Designing a nanobody against a rhodanese-like protein

The target is a rhodanese-like domain-containing protein from Eubacteriales: MGLCLISAKEIETYRRRWNAYLIDLRDPEDYRQWHIPGARNVPVEELEAFMEHASKERLLIFYCQHGNASVQEGCRYVKRGFRICSVAGGMDAYQF

The starting nanobody, numbered sequentially along its chain, is: EVQLVESGGGLVQAGGSLRLSCVASGITISENWMAWYRQPPGNERDWVATIYKEKLFYADSVKGRFTVSRDNAKNTLYLQMNSLEPEDTATYYCWDEDNGIWGQGTLVTVSS

A model of the two together, with the target as the first chain:
Amino acid sequence: MGLCLISAKEIETYRRRWNAYLIDLRDPEDYRQWHIPGARNVPVEELEAFMEHASKERLLIFYCQHGNASVQEGCRYVKRGFRICSVAGGMDAYQF
Amino acid sequence: EVQLVESGGGLVQAGGSLRLSCVASGITISENWMAWYRQPPGNERDWVATIYKEKLFYADSVKGRFTVSRDNAKNTLYLQMNSLEPEDTATYYCWDEDNGIWGQGTLVTVSS
């Protein structure tokens, strides 16, 4: 029903077990400097266009720098029938 | 015109090895985030490995068996695949993350 929250440590488990696709909502410059491997960059201002063609069957994992924007956007798209988890603490919480 | 062209796919028995190549033209890939993805038959495209400068990253499912590398002089990305299993059967794609460009793919079939 609502937005799923996961820890950064759970990302690989979700990718492996549930075929989740990782989406980095940060600006392209931040993404290019460093990002979670396997993530696609979809900045918030481009997210609507991306989601118009996204499958509702595949679980998406949203993250941003601190965790706030990914929760806000995640809630918005869950209401539209998408399956979304947000990474608590965002990029700040991720360890390579 | 900008292209990524994969090659090296084929039929291999379980336990075998294959090396995939991705030759880039029209762009230089030496400083880019470059990745390999794979799409098993009837499934979505899944991340396999990423290289950025000297840093290498792997999906858990391939760690210890696959090695990504790059030859900057040849503008070519490689994926060395060892200890292949039937579940590795997929079309493998080269992905330039910086430029948003996919290759055409090369099919790997692993028979038991």

Every structure here is predicted, and each verdict on binding is computed from those models rather than measured.

What happens when the binder takes the changes Y52L and D98F? Predicted affinity decreases sharply, and the model finds no reliable pose. In the parent sequence, Y52 in CDR2 only grazes target R32 and Q33, while D98 in CDR3 forms a salt bridge with R32. Phenylalanine cannot pair with that positive charge, which may contribute to the loss.

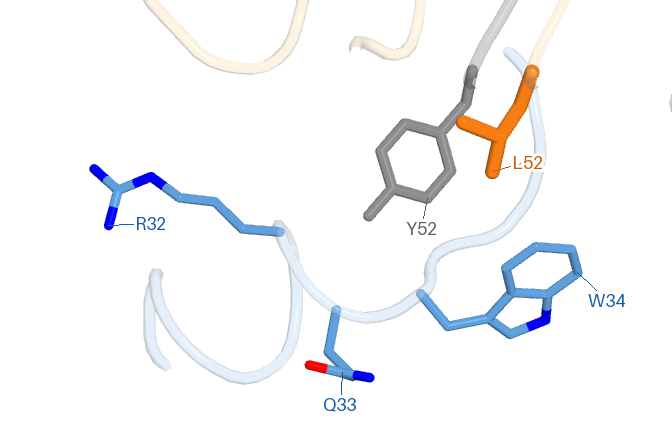
Y52L beside target R32, Q33 and W34, with the old side chain gray, the new one orange and target residues blue. Only one of the repeated predictions is pictured each time, with dashes for its possible hydrogen bonds; the text counts only contacts that most of the models share.

How does the parent sequence respond to K55P with E97A? There is a predicted loss, and the placement becomes uncertain. Binder K55 in CDR2 rested against target W34, and E97 in CDR3 hydrogen-bonded to target Y31 and H35. Alanine has no side-chain group for such bonds, and proline may distort CDR2.

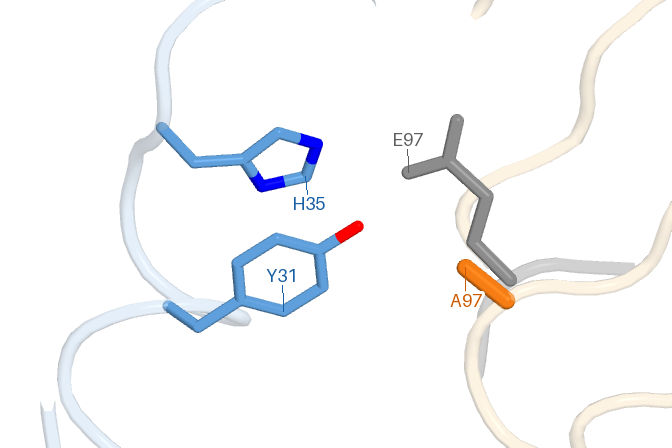
E97A near target Y31 and H35, overlaid on the parent's pose.

What about L56I, F57N and D98T together? The predicted loss is large, with no dependable pose. Binder L56 had no consistent contact, but its CDR2 neighbor F57 lay against target W34 and P37, whose rings suit an aromatic partner. Asparagine offers them less surface, and threonine at 98 gives up the salt bridge to target R32.

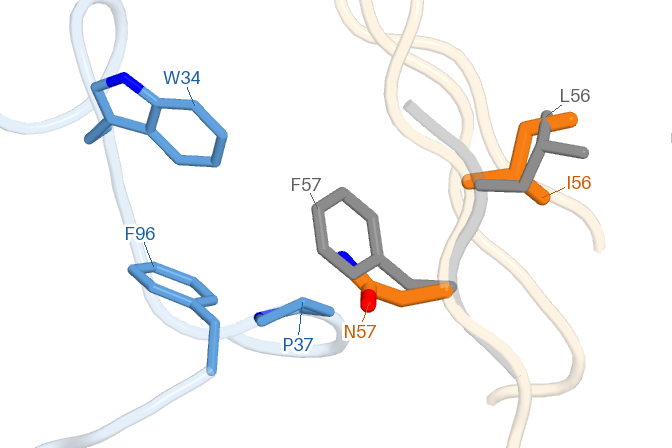
F57N and L56I near target W34, P37 and F96, overlaid on the parent's pose.

Where do W33F, E97S and D98R lead? Predicted affinity falls steeply, and the binder cannot be placed with confidence. Its W33, in CDR1, hydrogen-bonded to the backbone of target R32 and packed against R32, W34 and H35. Phenylalanine lacks tryptophan's ring NH, serine at 97 has less reach, and arginine at 98 could repel target R32.

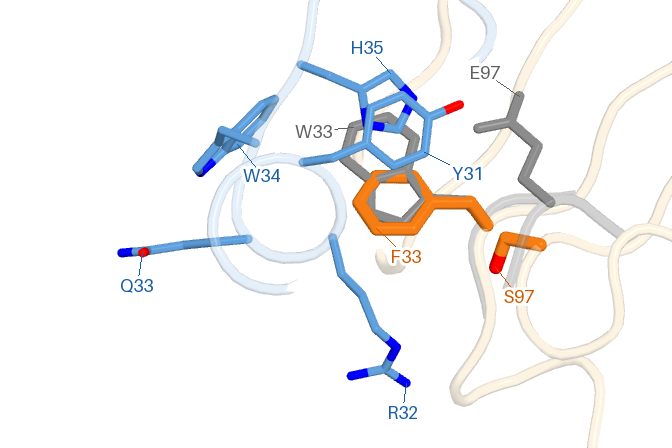
W33F and E97S with target Y31 through H35, overlaid on the parent's pose.

How do K55E, F57D and D98N fare? They bring a large predicted loss and no settled pose. Two acids replace binder residues that leaned on target W34, and burying charge there is probably costly. Asparagine at 98 keeps aspartate's shape but not its charge pairing with target R32.

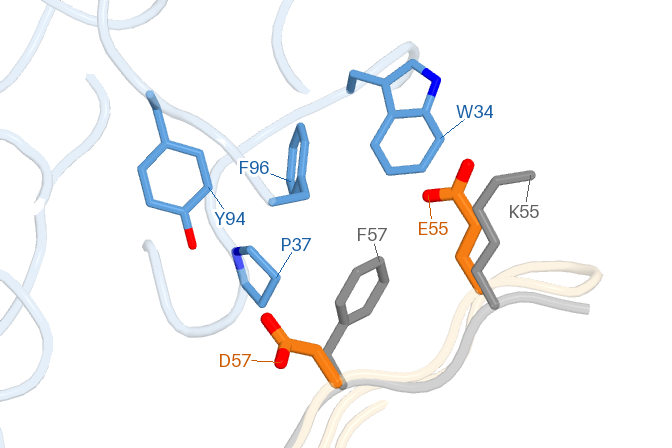
F57D and K55E near target W34, P37, Y94 and F96, overlaid on the parent's pose.

What follows from N32Q, F57L and D98P? Predicted affinity decreases greatly, leaving the pose in doubt. Binder N32 in CDR1 made no stable contact. Leucine at 57 stays hydrophobic but has no flat ring for target W34 and P37, while proline at 98 removes the acid and constrains CDR3.

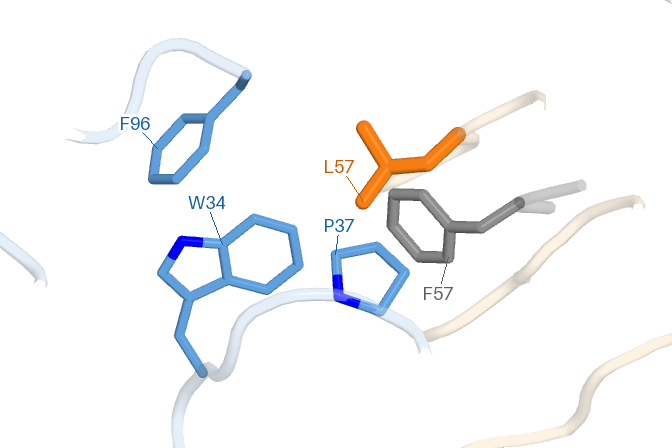
F57L beside target W34, P37 and F96.

And if the changes are W33Y and F57V? The result is a large predicted loss, without a convincing pose. Tyrosine holds its hydrogen-bond donor in a different place from tryptophan and may miss the backbone of target R32. Valine likely covers less of target W34 and P37. Either change could be responsible.

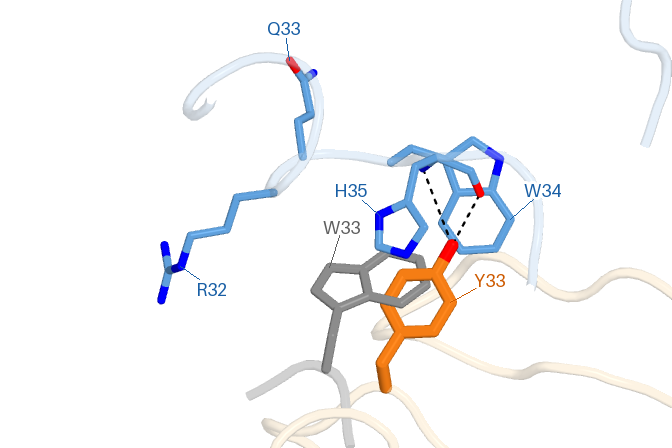
W33Y beside target R32, Q33, W34 and H35.

What do E54D and F57D do? Predicted affinity drops heavily, and no trustworthy pose emerges. Binder E54 in CDR2 had no lasting contact and keeps its charge. Suspicion therefore falls on F57D, which offers a small acid to the rings of target W34 and P37, though it is not tested alone.

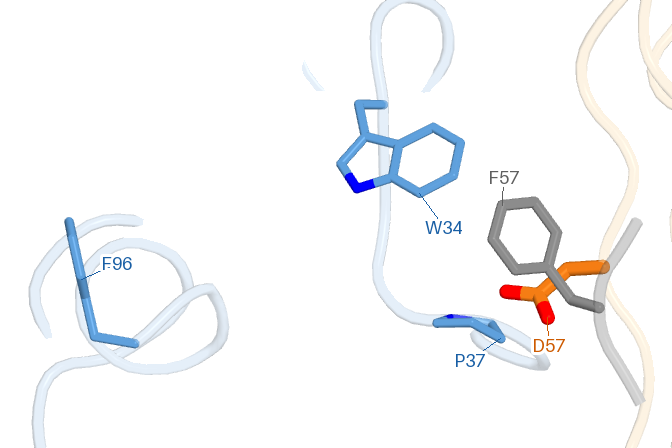
F57D beside target W34, P37 and F96.

How does a step with N32G, K55N and F57T turn out? It gives a large predicted loss and an unresolved pose. Both binder residues that touched target W34 from positions 55 and 57 become shorter, plausibly thinning the packing. Glycine at 32 removes no steady contact but may loosen CDR1.

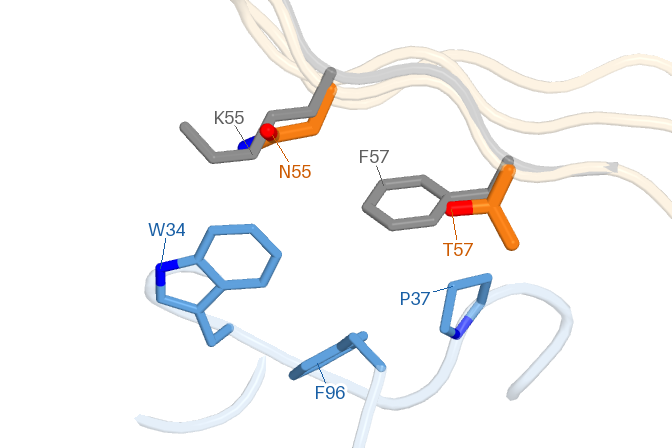
F57T and K55N near target W34, P37 and F96, overlaid on the parent's pose.

What comes of E97L with D98E? Predicted affinity decreases substantially, and the model cannot settle on a placement. Binder position 98 stays acidic, so the likelier cause is leucine at 97, whose side chain cannot hydrogen-bond to target Y31 or H35.

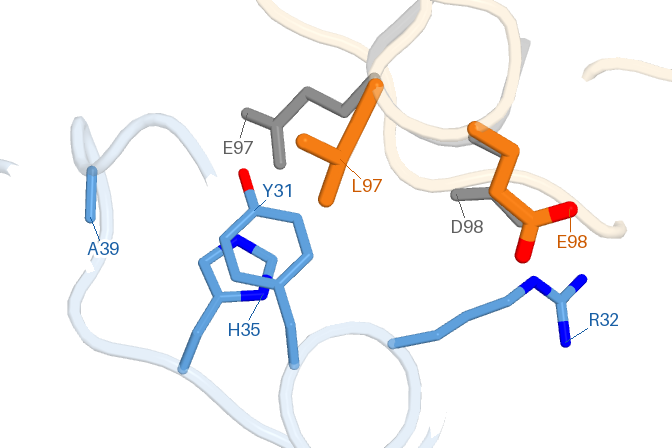
E97L and D98E near target Y31, R32, H35 and A39, overlaid on the parent's pose.

What is the effect of T50D and K55G? A large predicted loss follows, with no reliable pose. Binder T50 in CDR2 just brushed target G38, where an aspartate would have no obvious positive partner. Glycine at 55 leaves no side chain to meet target W34.

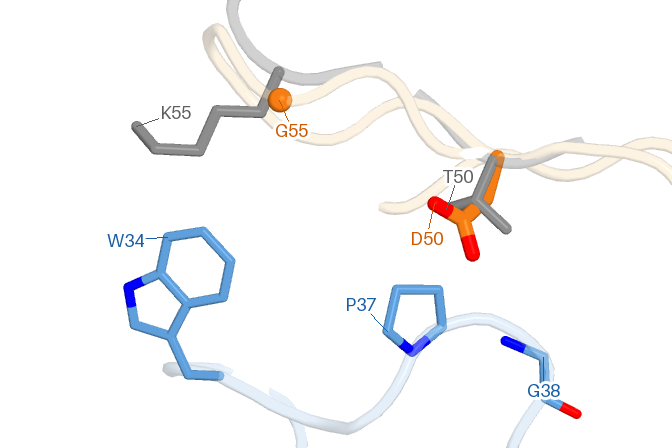
T50D and K55G near target W34, P37 and G38, overlaid on the parent's pose.

How about W95S and G100D? Predicted affinity increases greatly, and this variant becomes the parent sequence. Neither CDR3 position touches the target consistently, before or after. Elsewhere, binder D60 gains packing against target R16 and D98 gains a backbone hydrogen bond with target R32, while E97 loses its bond to target Y31. The contacts do not explain so large a gain, though removing a bulky ring and a flexible glycine may reshape CDR3.

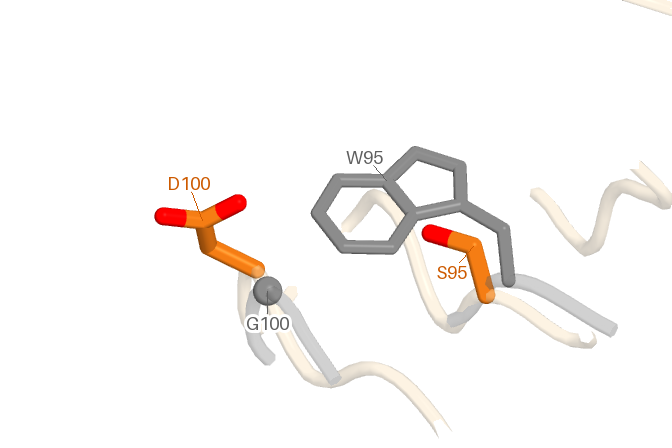
W95S and G100D, with no target residue near enough to be drawn.

What do Y52N and F57W do to this parent sequence? Predicted affinity is essentially unchanged, so they are not kept. Binder Y52 packs against target W34 in this parent, whereas asparagine only skims it, and binder D60 loses its packing on target R16. Tryptophan at 57 preserves the contacts with target W34 and P37, suggesting that another large aromatic ring can serve there.

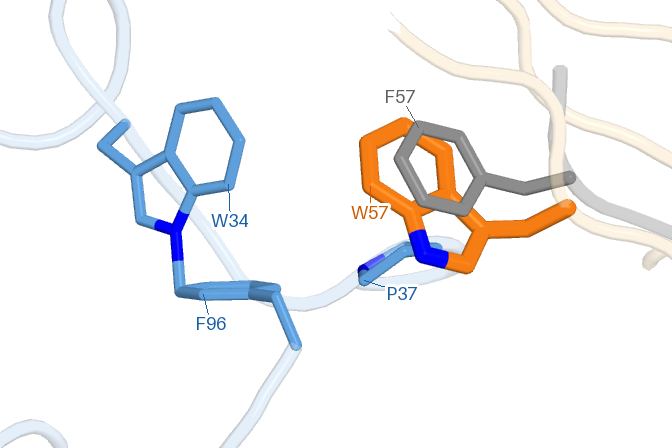
F57W beside target W34, P37 and F96.

What if F57W is paired with Y52S instead? Now the predicted loss is large. Serine makes no steady contact, binder W57 meets target P37 and F96 but not W34, and binder W33 loses its hydrogen bond to the backbone of target R32. New contacts from binder W33 and T50 to target P37, and from E97 to the backbone of target G38, evidently do not compensate. Only position 52 differs from the previous step, so serine is less favorable than asparagine here, perhaps being too short to steady the interface.

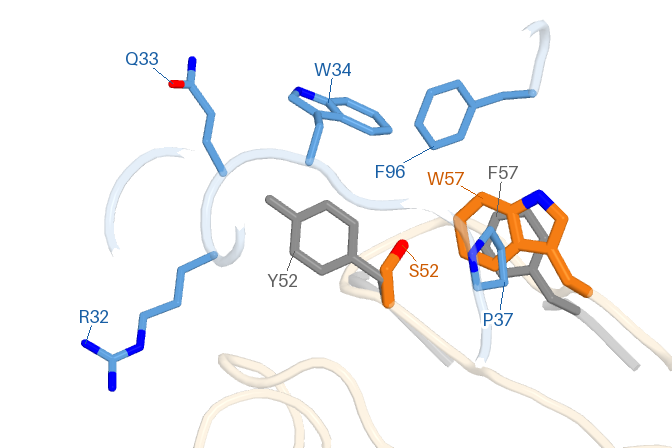
F57W and Y52S near target R32, Q33, W34, P37 and F96.

How does the binder respond to W33F, Y52R and E97L? Predicted affinity decreases sharply, and the binder adopts a different pose. Its contacts from these positions to target R32, W34 and H35 disappear. Instead, F33 lies against target L3, L5 and V71, L97 meets target N68 and V71, and R52 grazes L3. Losing two hydrogen-bonding side chains may weaken the hold on the original site.

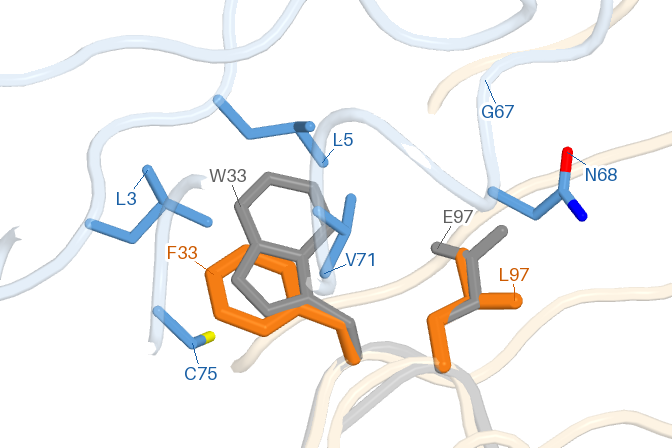
W33F and E97L near target L3, L5, G67, N68, V71 and C75, with the parent overlaid on the new pose.

What happens with Y52R, E97D and D98E? There is a predicted gain, and all three pass into the parent sequence. Binder R52 trades tyrosine's packing on target W34 for a hydrogen bond to the backbone of target Q33, which suits arginine's long reach. D97 makes a backbone hydrogen bond with target Y31 in place of the bond to H35, and E98 still packs against target R32, without the earlier backbone bond. Binder Y37 gains packing on target G38, while D60 loses it on R16. No single change can take the credit. Y52R and D98E each appeared earlier alongside E97L, which adds to the suspicion on that leucine.

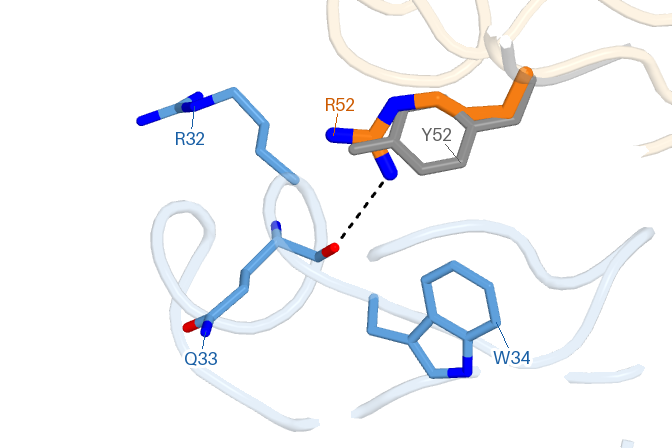
Y52R beside target R32, Q33 and W34.

Where do W33N and D97Y take the design? Predicted affinity falls a long way, and the pose becomes unreliable. Asparagine cannot match the broad surface that binder W33 spreads over target R32, W34 and H35. Tyrosine at 97 replaces a small acid and may crowd target Y31.

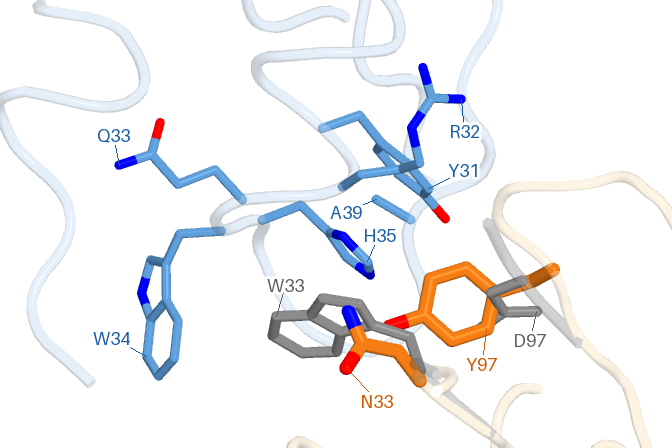
W33N and D97Y near target Y31 through H35 and A39, overlaid on the parent's pose.

What results from T50R, R52Y and E98Y? The predicted loss is large, with no secure placement. Arginine at binder position 50 may be too bulky where threonine only brushed target P37 and G38. The other changes remove the arginine that bonded to target Q33 and the acid beside target R32.

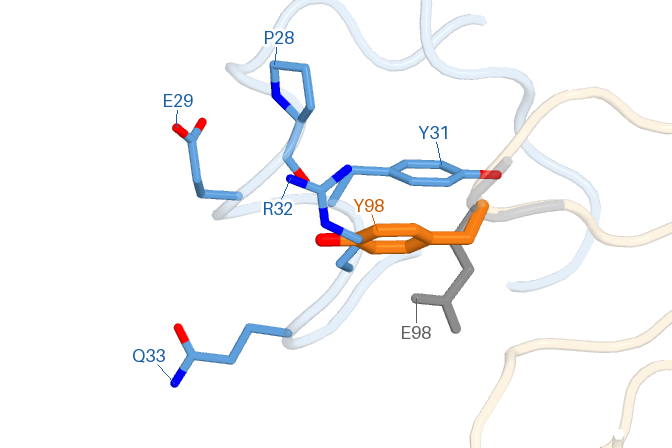
E98Y near target P28, E29, Y31, R32 and Q33, overlaid on the parent's pose.

And what of R52T, F57H and D97G? Predicted affinity decreases greatly, and no clear pose is found. Threonine probably cannot reach the backbone of target Q33. Histidine is smaller and more polar than the phenylalanine that covered target W34, P37 and F96, and glycine may loosen CDR3 beside target Y31.

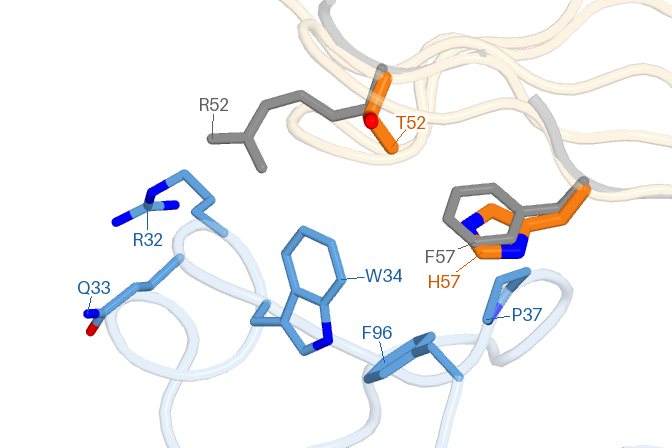
F57H and R52T near target R32, Q33, W34, P37 and F96, overlaid on the parent's pose.

The best design overall carries Y52R, W95S, E97D, D98E and G100D. It shows a large predicted gain over the start, with moderate confidence in its modelled interface. Its sequence is: EVQLVESGGGLVQAGGSLRLSCVASGITISENWMAWYRQPPGNERDWVATIRKEKLFYADSVKGRFTVSRDNAKNTLYLQMNSLEPEDTATYYCSDDENDIWGQGTLVTVSS

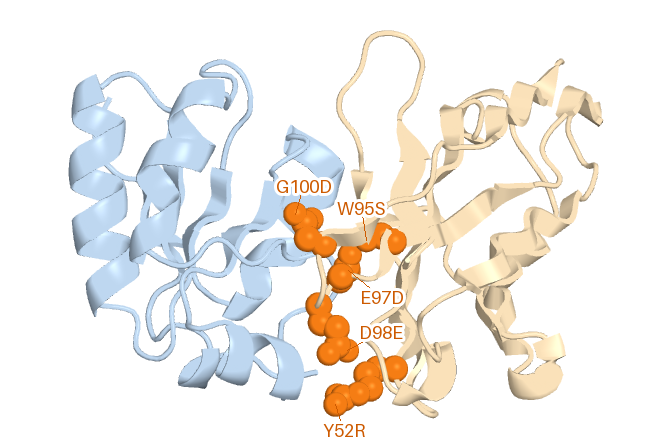
The final complex, with the target pale blue, the binder pale orange and side chains that differ from the start as orange spheres.

So what does this target want? The predictions favor tryptophan at binder position 33, bonding to the backbone of target R32 and packing against R32, W34 and H35, and a large aromatic ring at 57 against target W34, P37 and F96. They favor arginine at 52 reaching the backbone of target Q33, together with acids at 97 and 98 beside target Y31 and R32. Serine at 95 is favored as a pair with aspartate at 100, which forms a salt bridge with target R40 in the final model.

The binder's framework also contributes, although no step tests it. Y37 and W47 lie against target G38, with W47 also covering R15 and P37. Binder E44, R45 and D46 engage target R58, D46 through a salt bridge, and binder D60 pairs with target R16 despite the like charge of target E12 nearby.

The predictions disfavor replacing binder W33, putting small, aliphatic or polar residues at 57, removing the acids at 97 or 98, and placing a charge at 50 or serine at 52. Since every step combines changes, these preferences remain inferences from groups of changes.